# Substitutions in a nanobody against a Paraburkholderia nemoris response regulator

The target is a response regulator from Paraburkholderia nemoris, possibly a single domain of it, and the binder is a 112-residue nanobody (VHH).

Target sequence: MPDTLLLIEDDLPLAALTAELLRSENFEVAIAHRGDVAMKMIDAVRPDLLVMDVMLPGMDGFSLCREIRSSYSGRILMMTALDEDVEQLMGFHVGA

Starting design: EVQLVESGGGLVQAGGSLRLSCVASGINVSTNQMAWYRQPPGNERDWVATIYKDFKDYADSVKGRFTVSRDNAKNTLYLQMNSLEPEDTATYYCWDFRSGIWGQGTLVTVSS

A model of the two together, with the target as the first chain:
């Protein structure tokens, strides 16, 4: 069974692209497009890994991360750059 | 190839009920994370409801009135809409988070 990853991203096209990249690395990916939805999904899904973009408009990623940490002890990856951070974390490389 | 086809929209009186269907192909509705969105005339698409496995969540504006569900045998996502209000008038779309695909939409008009 693949590890479950929760991607927290409100930009739906970006979320779909990022999730597809993560699925190619054999993750089962759920997406929370809002902070309040994310808190509920963490409880329901109990993901092995959280990936969240702190640069989201209208979403306070740092405050959300602090709130998440109060009830979730798993791994959190905070993206400060779009696709490059996710690529590095998942070991995804395009050979040149 | 992923396709989502919404249906069940129409004209309904305020206080009435309507059930929307989203028939899917190329994906597995029973396991995928899916959502309903709506686009009121002249406005942006707004989130309505999400379903993933046993998890369901709703926008505050529809909570208690709308229910998302699915029929695994028919690979179909449903949105049961009760106590409809004129503000619910919109084109309703289903969305598959895995493929990033929208359906074509189904229009719901709620008259006073």
């Amino acid at each position: 069974m693949p590890d479950t990853l929760l991607l927290i991203e409100d930009d739906l096209p970006l979320a779909a692209l990022t999730a597809e990249l993560l699925r190619s690395e054999n993750f089962e990916v759920a997406i929370a497009h809002r902070g309040d939805v994310a808190m509920k999904m963490i409880d329901a899904v109990r993901p092995d890994l959280l990936v969240m973009d702190v640069m989201l408009p209208g979403m306070d990623g740092f405050s959300l991360c602090r709130e998440i940490r109060s009830s979730y002890s798993g791994r959190i990856l905070m993206m400060t750059a779009l696709d490059e951070d996710v690529e590095q974390l998942m070991g995804f490389h395009v050979g040149a | 190839e992923v396709q989502l086809v919404e249906s069940g929209g129409g004209l309904v009186q305020a206080g009435g009920s309507l059930r929307l269907s989203c028939v899917a192909s190329g994906i597995n509705v029973s396991t995928n994370q899916m959502a309903w969105y709506r686009q009121p005339p002249g406005n942006e698409r707004d989130w309505v409801a999400t379903i993933y496995k046993d998890f369901k969540d709703y926008a505050d504006s529809v909570k208690g009135r709308f229910t998302v569900s699915r029929d695994n045998a028919k690979n179909t996502l449903y949105l049961q809409m009760n106590s409809l209000e004129p503000e619910d008038t919109a084109t309703y779309y289903c969305w598959d988070f895995r493929s990033g695909i929208w359906g074509q939409g189904t229009l719901v008009t709620v008259s006073s």

Every structure and outcome here is a computed prediction, not a measurement. Numbering runs sequentially along each chain and follows no antibody scheme.

In the starting design, the binder's CDR2 sets Tyr52 and Lys53 against a target strand at Glu28, and Phe55 and Asp57 against a target helix around Lys40. Gln33 of CDR1 hydrogen-bonds to the backbone of target Ile31. Trp95 and Phe97 of CDR3 join framework residues Tyr37 and Trp102 around target Leu12, while framework Trp47 rests on target His33, Arg34 and Val37. Like charges meet where binder Arg98 approaches target Arg23, and where binder Lys63 approaches target Lys40.

Each design is made from the incumbent, the best design so far, and compared with it. Substitutions always refer to the binder.

## 1. Lys53His

Lys53, in CDR2, forms a salt bridge with target Glu28. Carrying Lys53His, the nanobody is predicted to bind much as the incumbent does, and the starting design stays. His53 makes no lasting contact with the target, which suggests that the salt bridge contributes little.

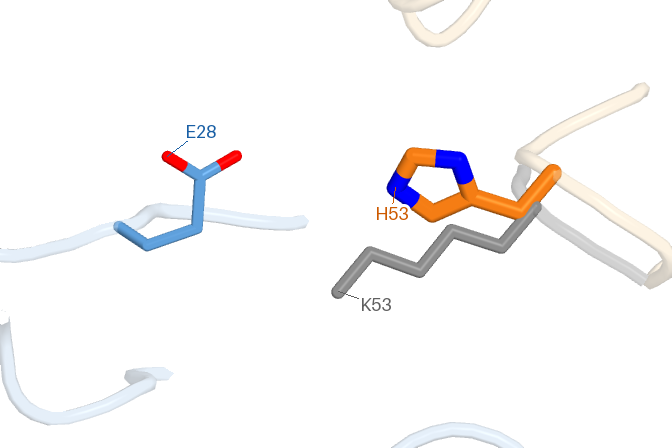
Lys53His beside target Glu28, with the old side chain in gray, the new one in orange and the target residue in blue. Dashes in these pictures mark polar contacts in a single prediction; the description keeps to bonds found in a majority of the models.

## 2. Phe97Gln

Phe97, in CDR3, lies against target Leu12 and Ile31. The takeaway for Phe97Gln is that predicted binding holds steady, so the incumbent stands. Gln97 keeps the Ile31 contact, gives up Leu12 and hydrogen-bonds to target Arg23. The new polar interaction may make up for the lost hydrophobic one.

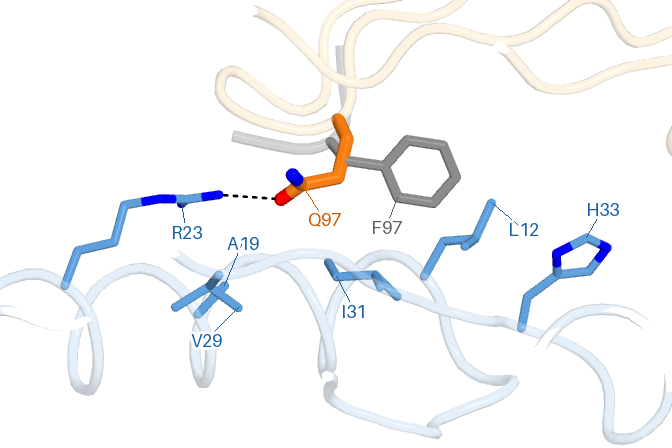
Phe97Gln among target residues including Leu12, Arg23, Ile31 and His33.

## 3. Thr31Ile

Thr31, in CDR1, has no persistent contact with the target. The Thr31Ile variant is expected to bind about as well as the incumbent and is not kept. Ile31 also stays clear of the target, so its added hydrophobic surface presumably has nothing to bury against.

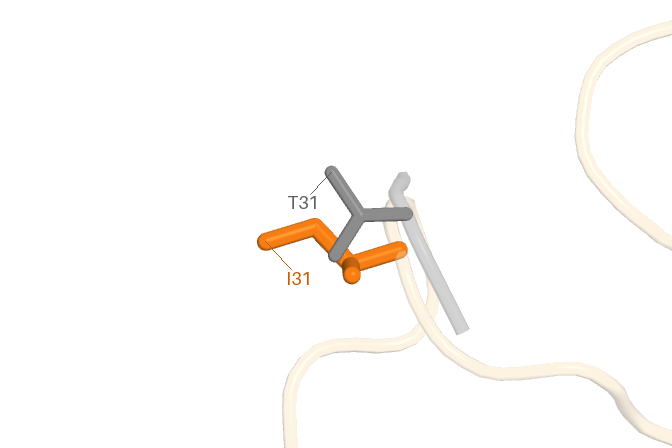
Thr31Ile, with no target residue close enough to be drawn.

## 4. Tyr52Lys

Tyr52, in CDR2, hydrogen-bonds to target Glu28 and rests on target Ala30 and Val45. Carrying Tyr52Lys, the nanobody is predicted to be a far weaker binder than the incumbent, and tyrosine stays.

The variant cannot be placed reliably on the target, so its contacts are unknown. Lysine could in principle pair with Glu28, but a flexible, charged chain is probably a poor substitute for a ring that covers nonpolar residues while presenting a hydroxyl.

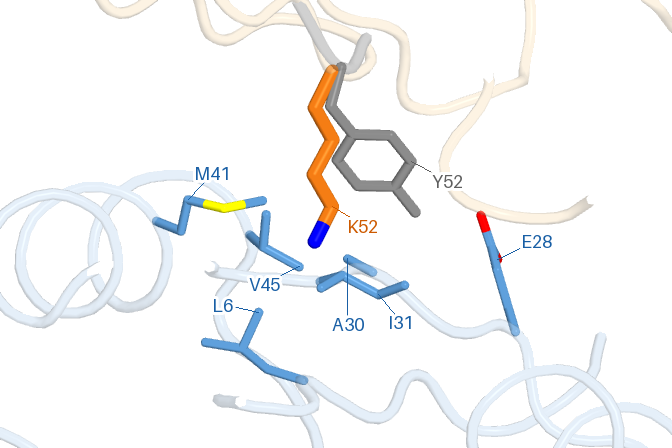
Tyr52Lys laid onto the incumbent's pose, near target residues including Glu28, Ala30 and Val45.

## 5. Phe97Arg

Arginine replaces the CDR3 ring that touches target Leu12 and Ile31. The takeaway for Phe97Arg is that predicted binding deteriorates sharply, and the substitution is dropped. No trustworthy binding geometry emerges. Since neutral glutamine is tolerated here, losing the ring is unlikely to be the whole cause. A positive charge beside hydrophobic residues, with target Arg23 nearby, is the more plausible problem.

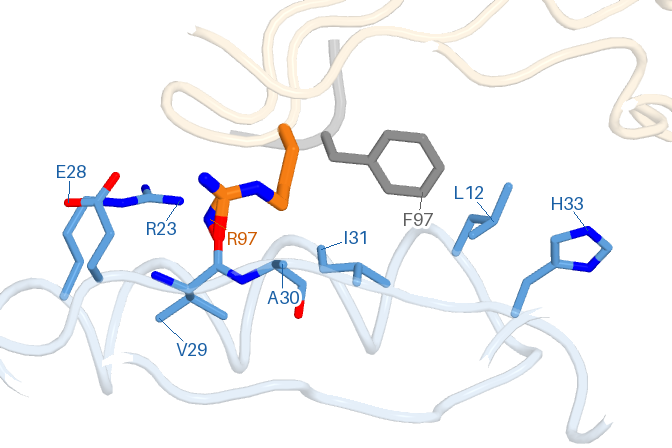
Phe97Arg among target residues including Leu12, Arg23 and Ile31.

## 6. Phe55Leu

Phe55, in CDR2, spreads over Val37, Lys40, Met41 and Ala44 on the target helix. The Phe55Leu variant is expected to bind less avidly than the incumbent and is set aside. Its position on the target is uncertain. Leucine is hydrophobic too, but its smaller, branched side chain may cover this patch less well than a flat ring.

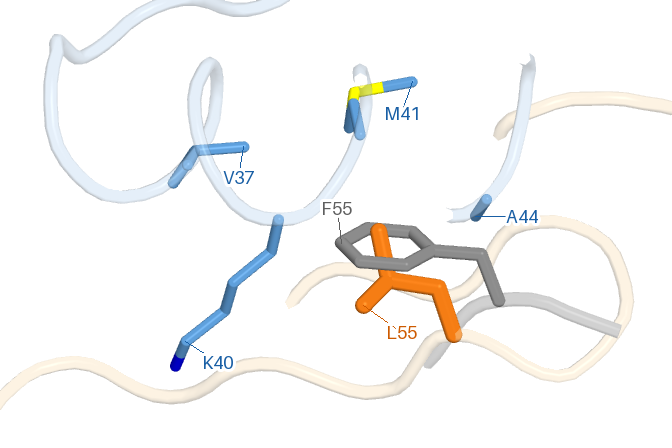
Phe55Leu with target Val37, Lys40, Met41 and Ala44.

## 7. Val29Leu

Binder Val29, in CDR1, does not consistently touch the target. With Val29Leu, the nanobody is predicted to bind no differently from the incumbent, which remains in place. Leu29 finds no partner either, as one might expect of a conservative change outside the interface.

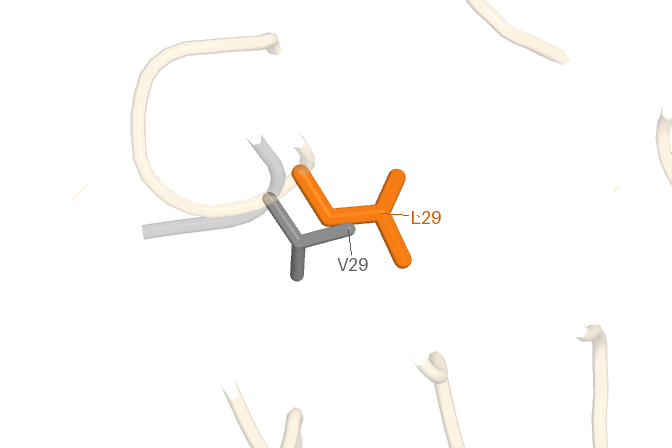
Val29Leu in the binder, with no target residue near enough to show.

## 8. Phe55Met

Methionine takes the place of the CDR2 ring that covers target Val37, Lys40, Met41 and Ala44. For Phe55Met, the takeaway is that computed binding deteriorates, so Phe55 stays. The modelled complex is too uncertain to read contacts from. With both a branched and a flexible replacement falling short, this helix appears to favor aromatic size and shape over hydrophobicity alone.

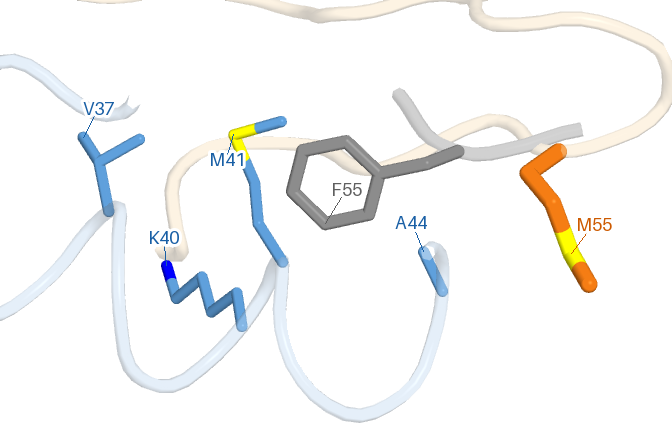
Phe55Met with target Val37, Lys40, Met41 and Ala44.

## 9. Trp95Phe

Trp95, in CDR3, is one of the aromatic residues around target Leu12. The Trp95Phe variant is expected to bind about as well as the incumbent and is not carried forward. Phe95 still reaches Leu12, so the smaller ring seems sufficient.

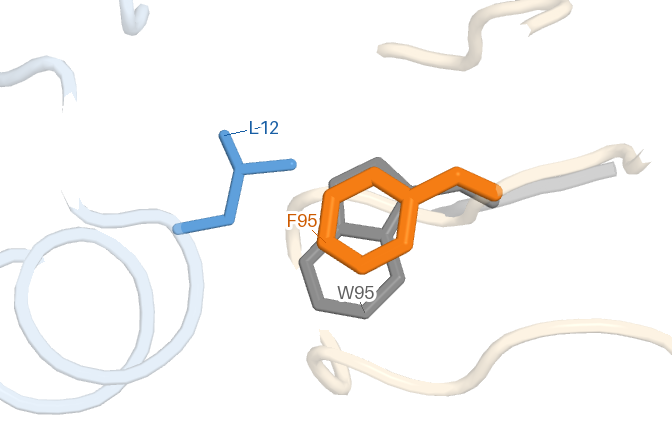
Trp95Phe beside target Leu12.

## 10. Phe97Met

This design swaps the CDR3 ring on target Leu12 and Ile31 for a flexible, nonpolar chain. Carrying Phe97Met, the binder is predicted to match the incumbent, which stays. Met97 holds on to Ile31 but not Leu12. As with glutamine, that loss seems affordable, perhaps because other binder aromatics also cover Leu12.

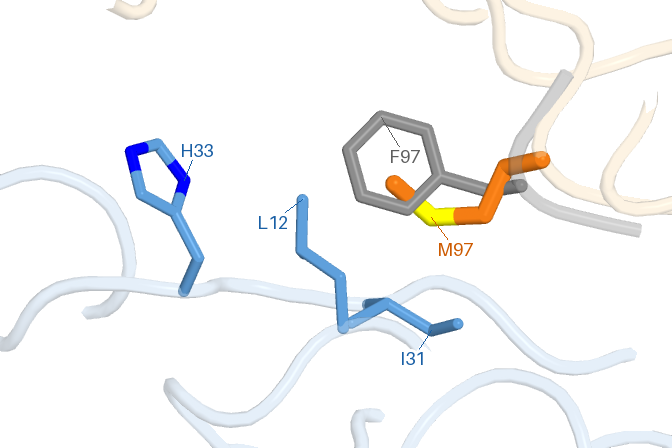
Phe97Met with target Leu12, Ile31 and His33.

## 11. Asp57Arg

Asp57, in CDR2, sits against target Lys40 and forms a salt bridge with it. The takeaway for Asp57Arg is a large deterioration in predicted binding, and aspartate is retained.

The variant has no dependable placement on the target. Repulsion is a likely reason, since the substitution removes a negative charge and adds a bulky positive one where target Lys40 and binder Lys63 are already close.

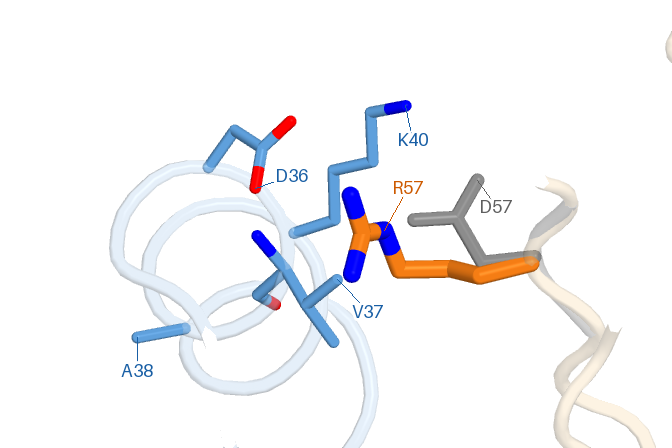
Asp57Arg laid onto the incumbent's pose, with target Asp36, Val37, Ala38 and Lys40.

## 12. Asp57Ser

Here the aspartate paired with target Lys40 becomes a small, neutral residue. The Asp57Ser variant is expected to bind roughly as well as the incumbent and is not adopted. Ser57 only grazes target Val37 and Lys40. The salt bridge therefore looks dispensable, and the penalty for arginine probably comes from its own charge or bulk.

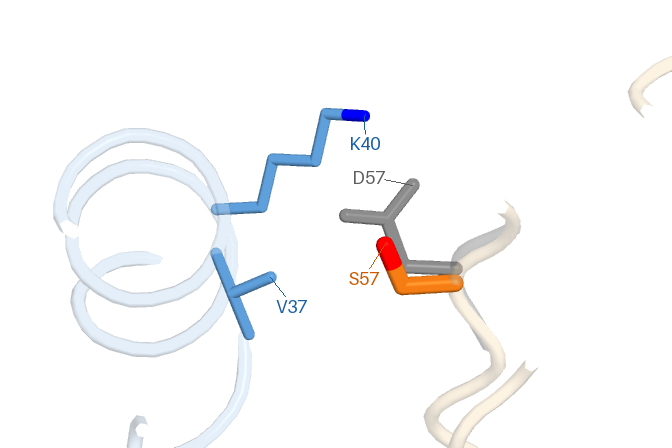
Asp57Ser with target Val37 and Lys40.

## 13. Arg98Phe

Arg98, in CDR3, lies against target Arg23, bringing two positive charges together. Carrying Arg98Phe, the nanobody is predicted to be a stronger binder than the incumbent, and this design takes its place.

Phe98 still rests on Arg23. The substitution probably relieves the repulsion while preserving the packing, and an aromatic face is generally a good partner for an arginine side chain.

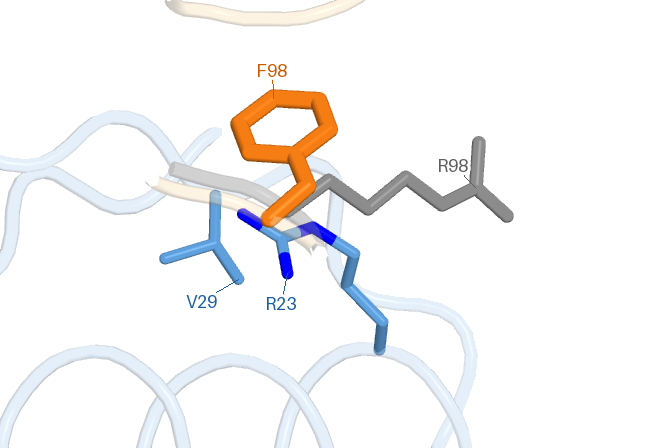
Arg98Phe with target Arg23 and Val29.

## 14. Phe97Tyr

With Phe98 now next door, this design adds a hydroxyl to the CDR3 ring that touches target Leu12 and Ile31. The takeaway for Phe97Tyr is that modelled binding holds steady, so Phe97 stays. Tyr97 keeps both contacts, and its hydroxyl appears neither to obstruct the target nor to find a partner on it.

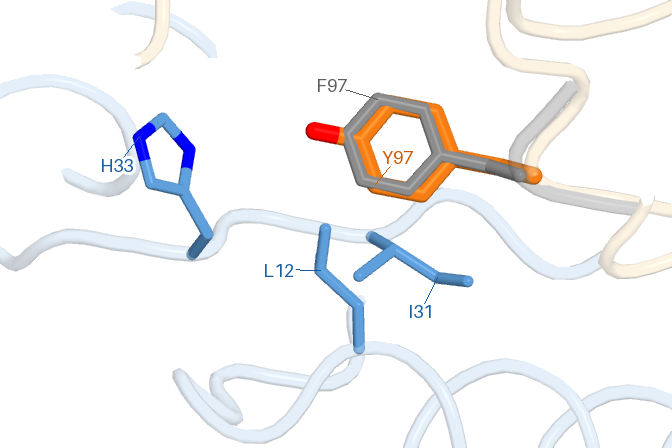
Phe97Tyr with target Leu12, Ile31 and His33.

## 15. Thr50Leu

Thr50, in CDR2, just brushes target His33. The Thr50Leu variant is predicted to bind more avidly than the incumbent, making Thr50Leu + Arg98Phe the new incumbent.

Leu50 itself makes only glancing contact with target His33 and Val37. Elsewhere, binder Phe97 gains target His33 and binder Phe98 gains target Ile31, while binder Phe55 loses target Val37. Leucine's own contacts hardly explain the improvement, but the larger nonpolar side chain may reseat the binder so that CDR3 fits more closely.

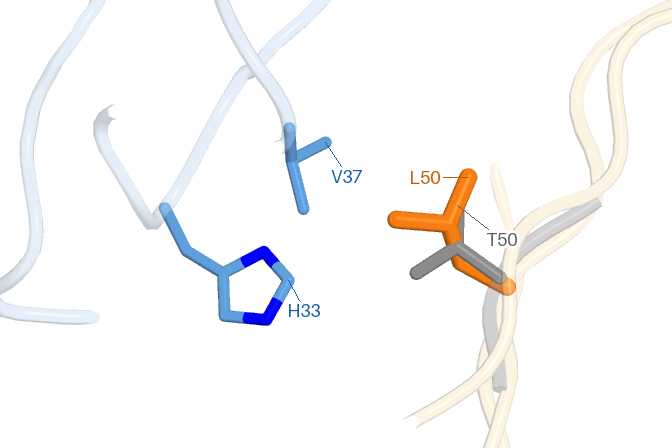
Thr50Leu with target His33 and Val37.

## 16. Asp57Trp

Tryptophan replaces the CDR2 aspartate that pairs with target Lys40. With Asp57Trp, the nanobody is predicted to be a weaker binder than the incumbent, and the substitution is discarded.

Trp57 settles on target Lys40 and Met41, while binder Phe55 loses both and picks up target Val45. Binder Phe97 also loses target His33. Because serine is tolerated here, the likelier cost is the large indole displacing Phe55, rather than the missing salt bridge.

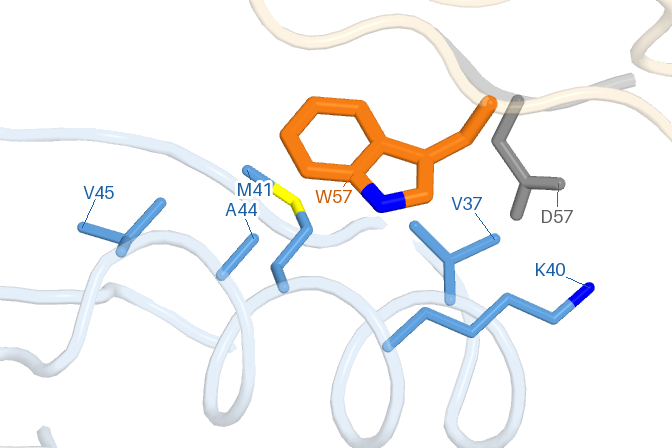
Asp57Trp with target Val37, Lys40, Met41, Ala44 and Val45.

## 17. Lys56Ile

Lys56 lies between two contacting residues of CDR2 but does not itself engage the target. The takeaway for Lys56Ile is that predicted binding holds steady, leaving the incumbent unchanged. Ile56 makes no lasting contact either. Binder Tyr52 loses touch with target Val45, apparently at little cost.

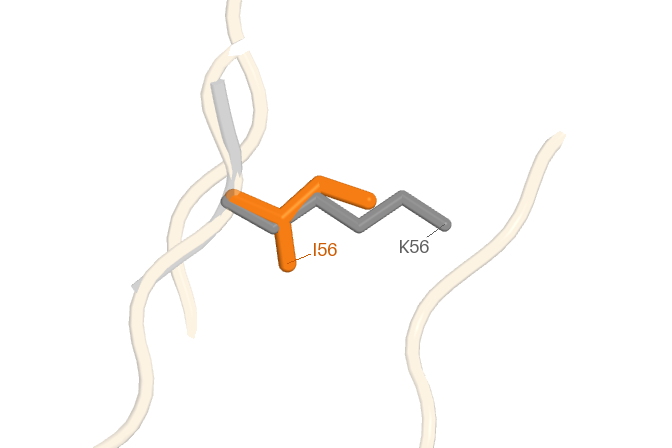
Lys56Ile, with no target residue close enough to be drawn.

## 18. Val29Leu

Binder Val29, which has no regular target partner, is changed again, now alongside Thr50Leu + Arg98Phe. The Val29Leu variant is expected to bind about as well as the incumbent and is not kept. Leu29 remains off the interface, which likely explains why the result is the same in both backgrounds.

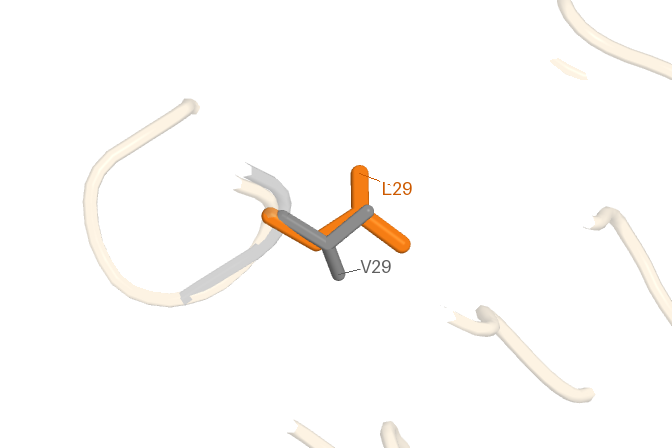
Val29Leu in the binder, with no target residue within drawing range.

## The best design

The best design overall is Thr50Leu + Arg98Phe.

Final sequence: EVQLVESGGGLVQAGGSLRLSCVASGINVSTNQMAWYRQPPGNERDWVALIYKDFKDYADSVKGRFTVSRDNAKNTLYLQMNSLEPEDTATYYCWDFFSGIWGQGTLVTVSS

It is predicted to bind far better than the starting design, although confidence in its modelled interface is only moderate. Most of the original contacts persist. Binder Phe98 now lies against target Arg23, Val29 and Ile31 and makes a backbone hydrogen bond to Arg23, while binder Phe97 extends to target His33.

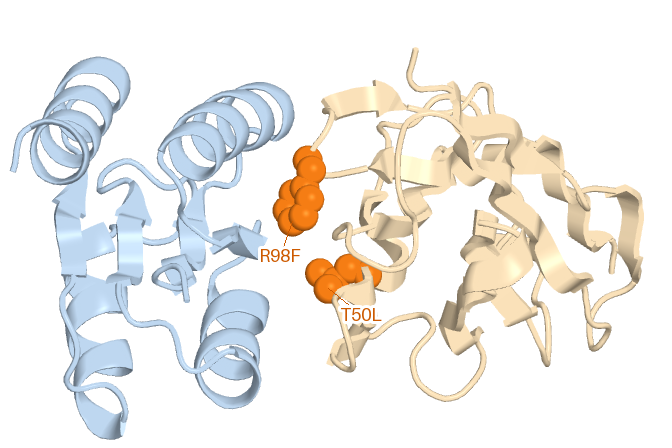
The final complex, with the target in pale blue, the binder in pale orange and the side chains of Thr50Leu + Arg98Phe as orange spheres.

## What this target wants from a binder

The predictions favor aromatic residues at binder positions 52 and 55 in CDR2. Tyr52 combines a hydrogen bond to target Glu28 with nonpolar packing, and Phe55 suits the target helix better than leucine or methionine does. Leucine is preferred to threonine at binder position 50, possibly through its effect on the overall fit.

In CDR3, the predictions favor phenylalanine over arginine at position 98, opposite target Arg23. Binder position 97 accepts phenylalanine, tyrosine, methionine or glutamine, all uncharged and able to reach target Ile31, and position 95 accepts tryptophan or phenylalanine against target Leu12. Binder Gln33, Tyr37, Trp47 and Trp102 also line the interface, but their preferences are untested.

The salt bridges from binder Lys53 and Asp57 each appear expendable, and the hydrophobic substitutions at positions 29, 31 and 56 bring no predicted gain. The predictions argue against positive charge at binder positions 52, 57, 97 and 98, against losing the ring at 55, and against bulk at 57 that crowds it.